Biochemist: The target is the bacterial ribosome maturation factor RimM: MTEPVKESAERIVLGKVLAPFGLQGWVKVHSESRPITDIGRYRVWQLKQKNVWVDVRVKSFKTQGKGLIAKLEGVNDCNQAEALAGVEIAVTPSQLPALAHGDFYWRDLIGLRVFTTDGVDLGIVDHLMETGANDVLVICGERERLVPFIMDQFVLAVDLAGRRITVDWDPDFE

The starting minibinder is: ESEFEREARRIARDVLRRYAGRSLSEQLEEAFRQVERRFGRELSDDEEGTVLFAFLGELREYRRRARQ

The two are predicted to dock like this:
Amino acid sequence: MTEPVKESAERIVLGKVLAPFGLQGWVKVHSESRPITDIGRYRVWQLKQKNVWVDVRVKSFKTQGKGLIAKLEGVNDCNQAEALAGVEIAVTPSQLPALAHGDFYWRDLIGLRVFTTDGVDLGIVDHLMETGANDVLVICGERERLVPFIMDQFVLAVDLAGRRITVDWDPDFE
Amino acid sequence: ESEFEREARRIARDVLRRYAGRSLSEQLEEAFRQVERRFGRELSDDEEGTVLFAFLGELREYRRRARQ
């Protein structure tokens, strides 16, 4: 008995776009991942648009209340976001391998506590943003801080097991 | 200093003042949008990096003045 070749064998559907969020192009996301935030571990989603899978970069991803929202490259207003309502979100199997050193899934960074080299607690990674060639850690603590995620410049260590990040950052910078 | 860099800093200063009630990530997004409008195009990766660091520099100055 031969199994048919399945289209889904080359795509792993993780959820779908629900609706616009706000006026600036954010979208609400339904996730079938467990935990539901796992869908945000991928920096590129494939969206099924007009029966064709299109790569779309994820610029930002965060929890919002009990739901999830994402900012997608090229989706900048409510009309563009509305056009994506109901669109499936997938990844390929090749996107599942562990990342090379220095590359981290956003999901793995969210929730980590951030310290300076001198031990000053800056707070917790709330979410990430993509800006140009660099991601930015959005850190919520006494005040919100934006630290570019650049290994060996601003980010010196990521300890996933210990759930902390060490940064070379002046706590008085912002 | 290029015209782009100068305008990015000017826009960042304006956004920090006018949008002070919003989160820094929202203010940074607004700065990107305003720079795109100013120059009539989407920003390249290098240009987004320039805006990011212009914003961070102006944020440091803005907070320093607020402490006075």
């Amino acid at each position: 008995m031969t199994e048919p070749v399945k289209e889904s064998a080359e795509r792993i559907v993780l959820g779908k776009v629900l609706a616009p969020f706000g006026l600036q192009g954010w979208v609400k996301v339904h996730s079938e991942s467990r935990p539901i935030t796992d869908i945000g571990r991928y920096r590129v989603w494939q969206l099924k648009q007009k029966n064709v899978w299109v790569d779309v970069r994820v610029k930002s991803f965060k929890t919002q209340g009990k739901g999830l929202i994402a900012k997608l490259e090229g989706v900048n207003d409510c009309n563009q976001a509305e056009a994506l309502a109901g669109v499936e979100i997938a990844v390929t199997p090749s996107q599942l391998p562990a990342l090379a050193h220095g590359d981290f899934y956003w999901r793995d960074l969210i929730g980590l506590r951030v310290f300076t080299t001198d031990g000053v607690d800056l707070g917790i990674v709330d979410h990430l943003m993509e800006t140009g060639a660099n991601d930015v850690l959005v850190i919520c603590g006494e005040r919100e801080r934006l630290v570019p995620f650049i290994m060996d410049q601003f980010v010196l260590a990521v300890d996933l097991a210990g759930r902390r990040i060490t940064v070379d950052w002046d706590p008085d910078f912002e | 200093e290029s015209e782009f860099e100068r305008e990015a800093r000017r826009i960042a200063r304006d956004v920090l003042r006018r949008y002070a009630g919003r989160s820094l990530s929202e203010q940074l997004e607004e700065a990107f949008r305003q720079v795109e409008r100013r120059f009539g195009r989407e920003l390249s990766d290098d240009e987004e990096g320039t805006v990011l660091f212009a914003f961070l520099g102006e944020l440091r100055e803005y907070r320093r003045r607020a402490r006075q």

Structural biologist: Every structure and outcome here comes from computational prediction, not from measurement.

Biochemist: What does S23->M do? This binder loop serine only grazes target E144.

Structural biologist: It is predicted to be neutral. Methionine rests against E144, and binder L52 gains contact with target P148, but the starting design remains the running best.

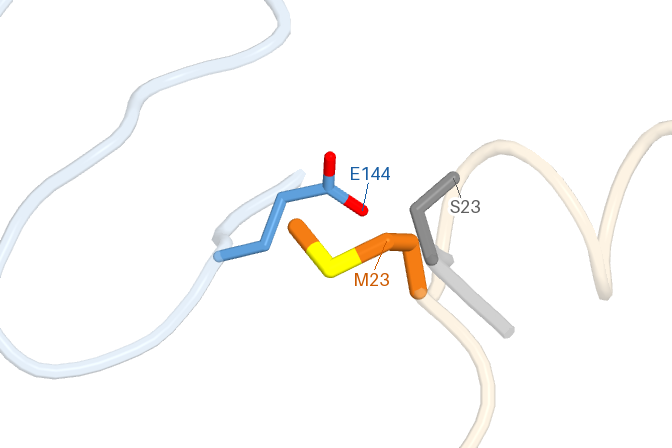
S23->M beside target E144, with the old side chain gray, the new one orange and target residues blue. Here and below, any dashes link polar atoms that lie close in one sampled model; only those that persist from model to model count as bonds in the text.

Biochemist: And R60->Q, where the arginine on binder helix 3 lies against target F173?

Structural biologist: Predicted binding hardly changes. Glutamine still meets F173, suggesting this contact needs no positive charge, though helix 2 loses some packing on target V138 and L146.

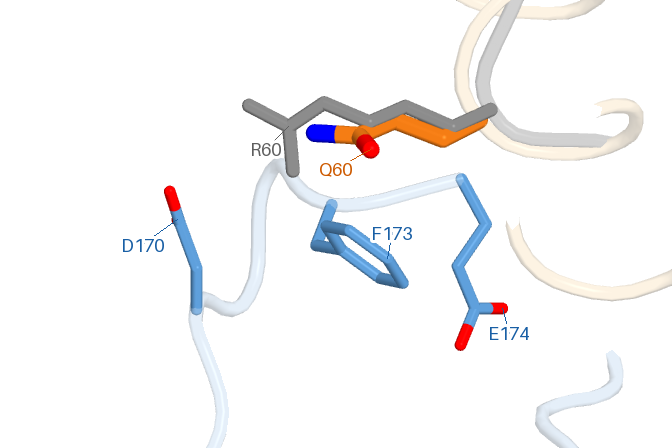
R60->Q with target D170, F173 and E174.

Biochemist: Binder S25, on helix 2, sits against target M129 and V138. What about S25->N?

Structural biologist: That is predicted to weaken binding greatly. No reliable pose emerges, so I can only infer that the site suits serine better than a larger amide.

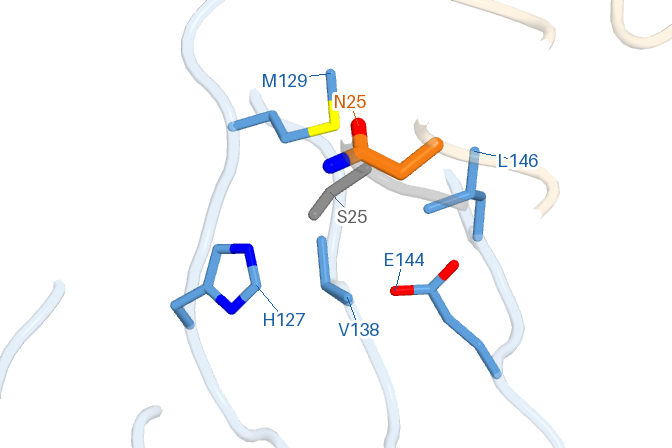
S25->N with target M129, V138 and E144.

Biochemist: What about G57->A, at a helix 3 position with no consistent target contact?

Structural biologist: The substitution is predicted to be neutral. Alanine generally suits helices better than glycine, but it makes no steady contact either.

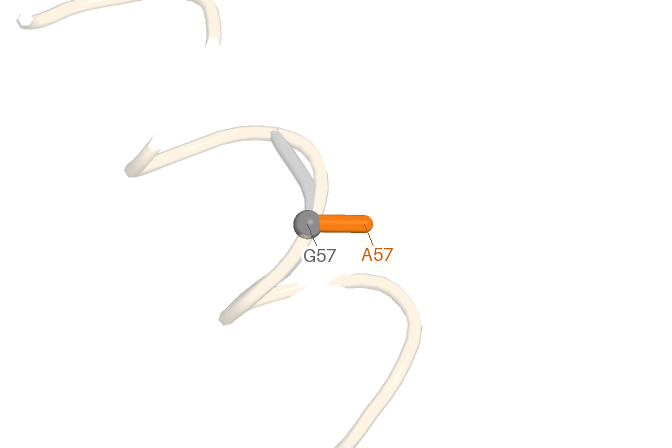
G57->A, with the old binder overlaid on the new pose and no target residue close enough to draw.

Biochemist: Binder L56, on helix 3, nestles against target P148 and F173. How does L56->F fare?

Structural biologist: This variant is expected to be a weaker binder. Its placement is uncertain, so contacts cannot explain why, though a rigid ring may fit less easily than leucine.

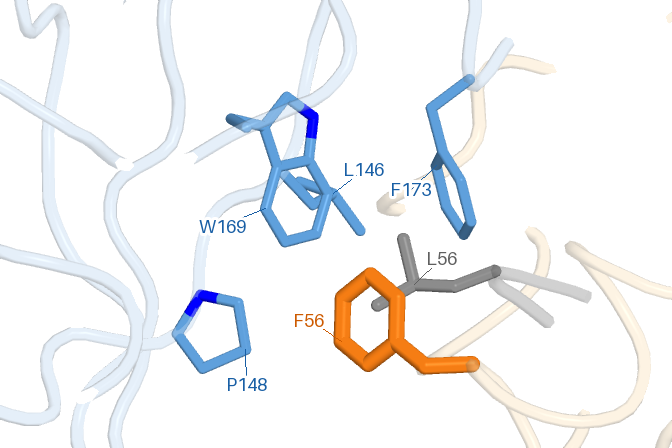
L56->F with target L146, P148 and F173.

Biochemist: Does R60->K alter the arginine's contact with target F173?

Structural biologist: The predicted effect on binding is negligible, although lysine only brushes target D170 and F173. As with glutamine, the position seems tolerant in this design.

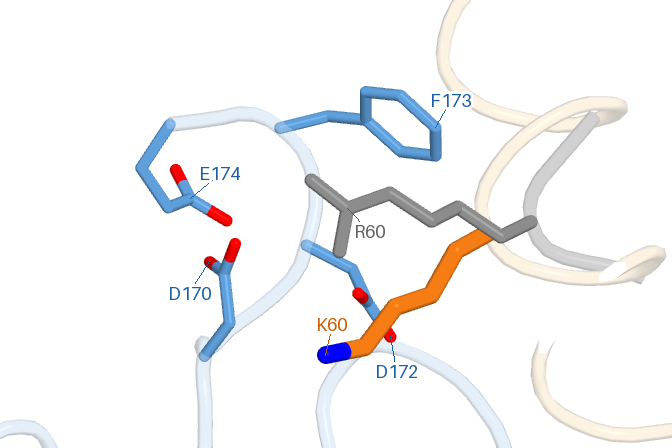
R60->K with target D170, F173 and E174.

Biochemist: E36->K reverses a charge on helix 2, where the glutamate has no stable target contact. What happens?

Structural biologist: It is predicted to strengthen binding, and this variant becomes the running best. Lysine hydrogen-bonds to target N76, while binder S25 loses contact with target M129. The long amine side chain probably supplies a polar link that glutamate did not.

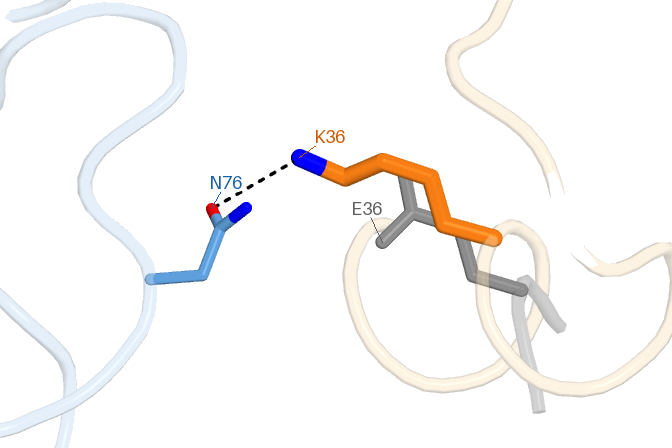
E36->K with target N76.

Biochemist: With K36 carried forward, what about F53->L? That helix 3 ring lies on target P148 and F154.

Structural biologist: I expect that to hurt, going by the prediction. Leucine holds no steady contact with the target. Reaching this proline and phenylalanine apparently takes more than being hydrophobic, and the broad ring manages it.

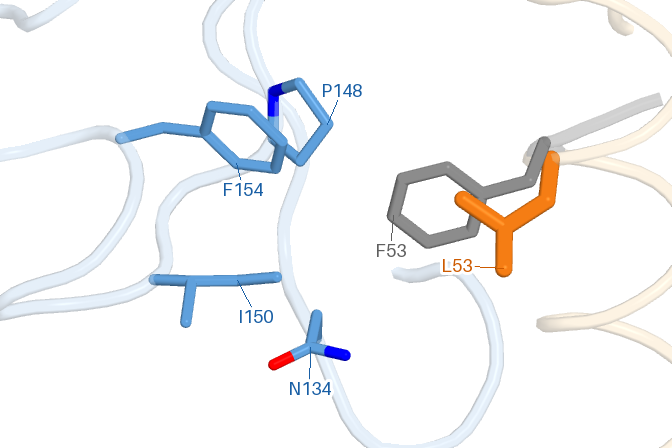
F53->L with target P148, I150 and F154.

Biochemist: In the running best, helix 2 residue E29 hydrogen-bonds to target W26 and leans on both W26 and M129. And E29->K?

Structural biologist: The complex is predicted to be destabilized. Lysine keeps only M129, plausibly because it cannot accept a hydrogen bond from the tryptophan. Binder S25 regains target M129, but binder R33 loses its bond to target Q24, and binder E48 its salt bridge to target K59.

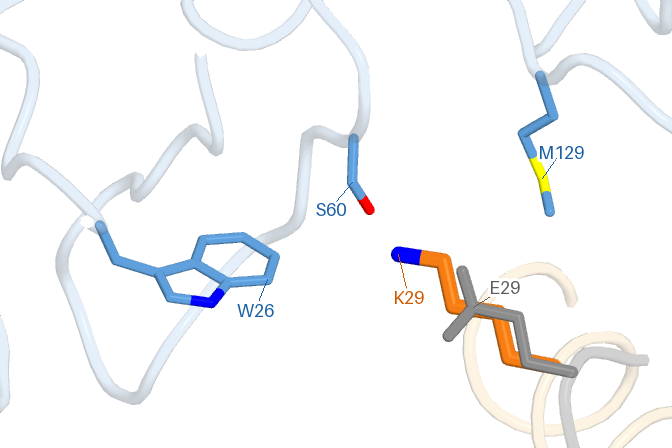
E29->K with target W26 and M129.

Biochemist: Binder S25 now touches target V138 and hydrogen-bonds to target E144 through both backbone and side chain. What does S25->F do?

Structural biologist: It is predicted to be strongly deleterious. The ring contacts target W26, H127, M129 and V138, and the backbone bond survives, but the side-chain bond is gone. Extra packing seems a poor trade for a small hydroxyl.

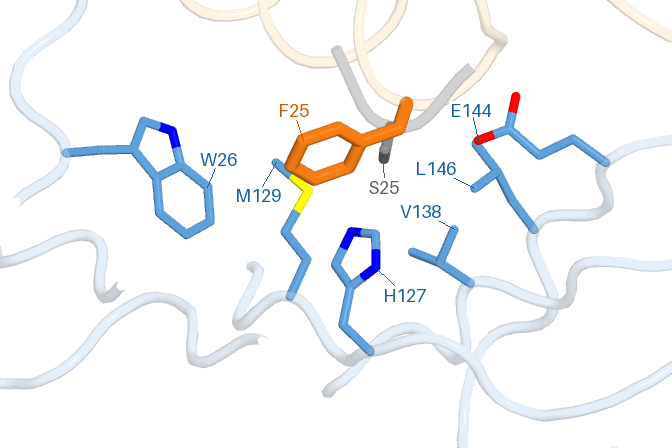
S25->F with target W26, H127, M129, V138 and E144.

Biochemist: And S25->Y, replacing that same serine beside target V138 and E144?

Structural biologist: Binding is predicted to weaken, though less severely. Tyrosine contacts the same residues as phenylalanine, its hydroxyl does not restore the E144 bond, and binder R67 loses a bond to the backbone of target D172. All three replacements are larger than serine, so size probably matters.

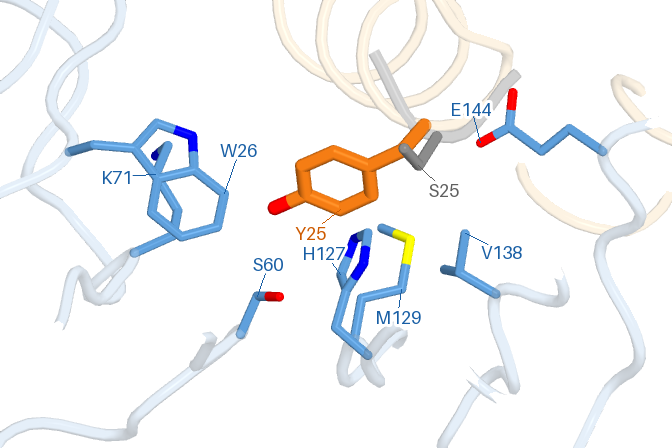
S25->Y with target W26, H127, M129, V138 and E144.

Biochemist: Binder E48, on helix 3, forms a salt bridge with target K59, touches T131 and hydrogen-bonds to the G132 backbone. What about E48->D?

Structural biologist: A weaker binder is expected. Aspartate merely rests on G132, losing both polar links, and binder R33 lets go of target Q24. The charge is unchanged, so the likely problem is a side chain one carbon too short.

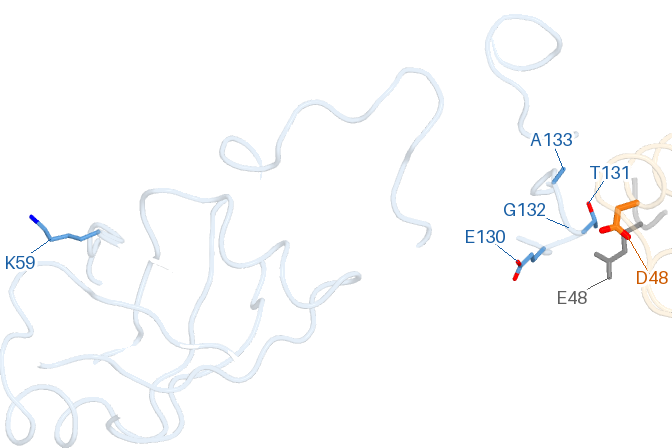
E48->D with target K59, T131 and G132.

Biochemist: What does S23->M do with K36 present? The serine still only skims target E144.

Structural biologist: Here it is predicted to be beneficial, and M23 joins K36 in the running best. Methionine lies against E144, perhaps covering the nonpolar part of its side chain. It did so in the neutral variant too, so that contact alone doesn't explain the difference.

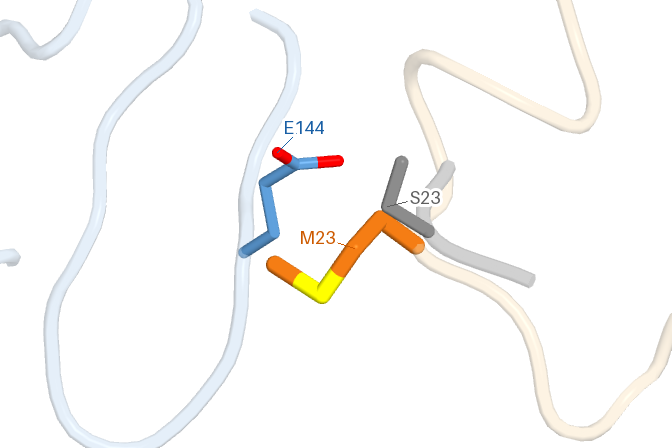
S23->M with target E144.

Biochemist: And E26->D, on helix 2, where the glutamate makes no lasting contact with the target?

Structural biologist: That is predicted to leave binding about the same. Aspartate stays out of contact too, so length probably matters little here.

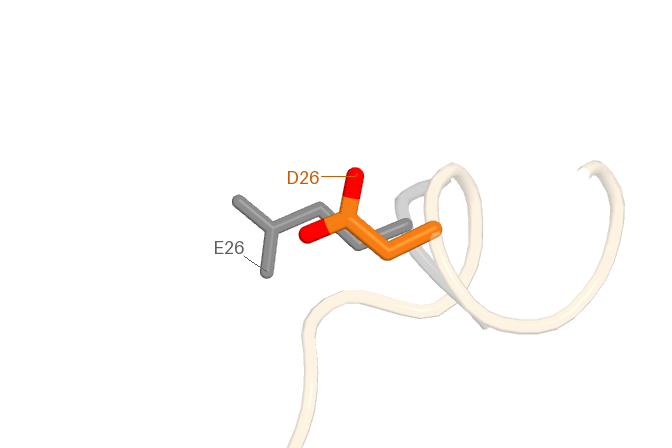
E26->D, with no target residue near enough to draw.

Biochemist: Binder L59, on helix 3, presses against target E174. How does L59->H fare?

Structural biologist: It is predicted to stabilize the complex greatly, making this the running best. Histidine itself only grazes target R143, F173 and E174. However, binder R60 gains packing and a salt bridge with E174, and binder R63 shifts its packing from E174 to R143, while binder F55 leaves target L146. The benefit may be indirect, with leucine's removal freeing E174 to pair with arginine.

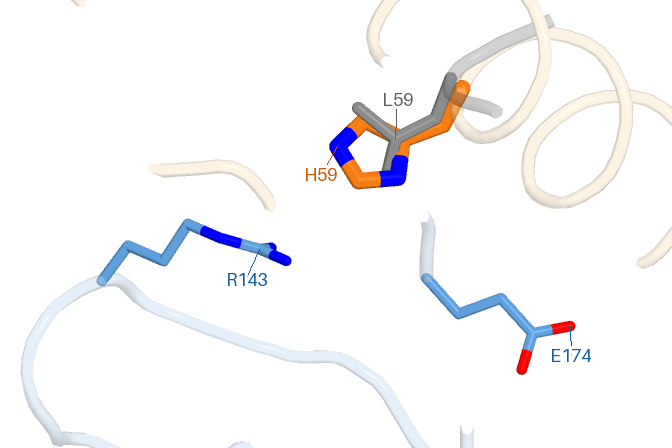
L59->H with target R143 and E174.

Biochemist: With H59 kept, what about L52->F? This helix 3 leucine sits on target T131 and V136.

Structural biologist: A much weaker binder is expected. Phenylalanine keeps those contacts and adds target L146 and P148, but binder R60 loses its packing and salt bridge with target E174. The bulkier ring may nudge the helix out of position.

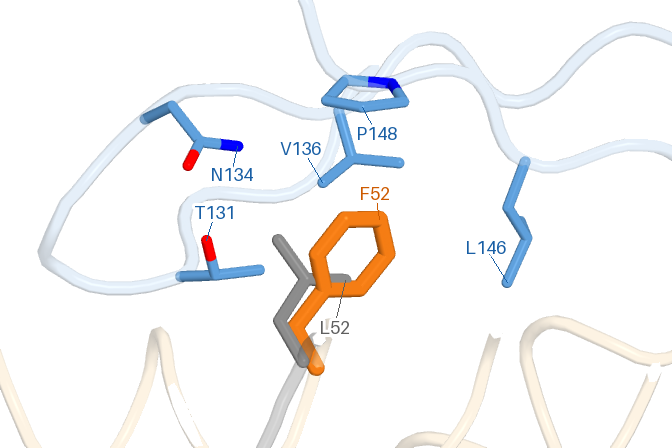
L52->F with target T131, V136, L146 and P148.

Biochemist: Binder L24, on helix 2, touches target L146, and its backbone hydrogen-bonds to target E144. What does L24->A do?

Structural biologist: That is expected to hurt badly. Alanine retains both interactions, but a methyl group presumably buries much less of L146. Farther away, binder R60 loses its salt bridge to target E174, and binder R63 its contacts with target D172 and F173.

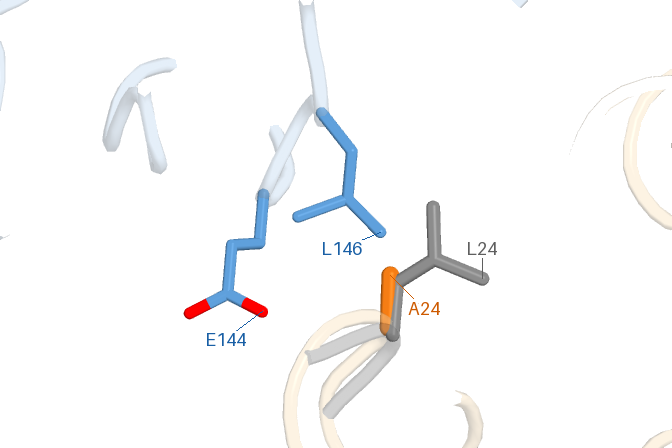
L24->A with target E144 and L146.

Biochemist: Which design comes out best overall?

Structural biologist: The one carrying E36->K, S23->M and L59->H. It is predicted to bind far more strongly than the starting design, with a confidently modelled interface. Its sequence is: ESEFEREARRIARDVLRRYAGRMLSEQLEEAFRQVKRRFGRELSDDEEGTVLFAFLGEHREYRRRARQ

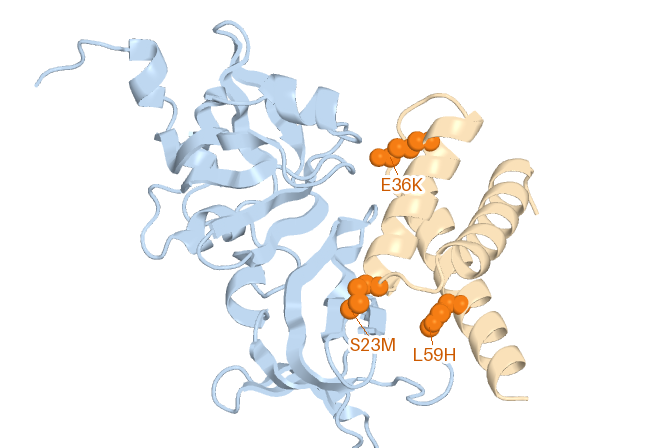
The final complex, with the target pale blue, the binder pale orange and side chains that differ from the start as orange spheres.

Biochemist: So what does this target want from a binder?

Structural biologist: The predictions favor closely fitted hydrophobic side chains: binder L24 on target L146, L52 on target T131 and V136, L56 on target P148, and an aromatic F53 on target P148 and F154. Binder position 25 does best as a small serine bonding to target E144, with methionine nearby at 23.

Around that core, they favor polar groups with enough reach: binder E48 to target K59 and the G132 backbone, and binder K36 to target N76. They also prefer glutamate to lysine at binder 29, and histidine to leucine at 59. Binder R60 pairs with target E174 in the final design, although it tolerated substitution before H59 arrived.

They disfavor enlarging binder positions 25, 52 or 56, and shrinking 24, 48 or 53. Adding contacts with a bigger side chain does not by itself improve predicted binding.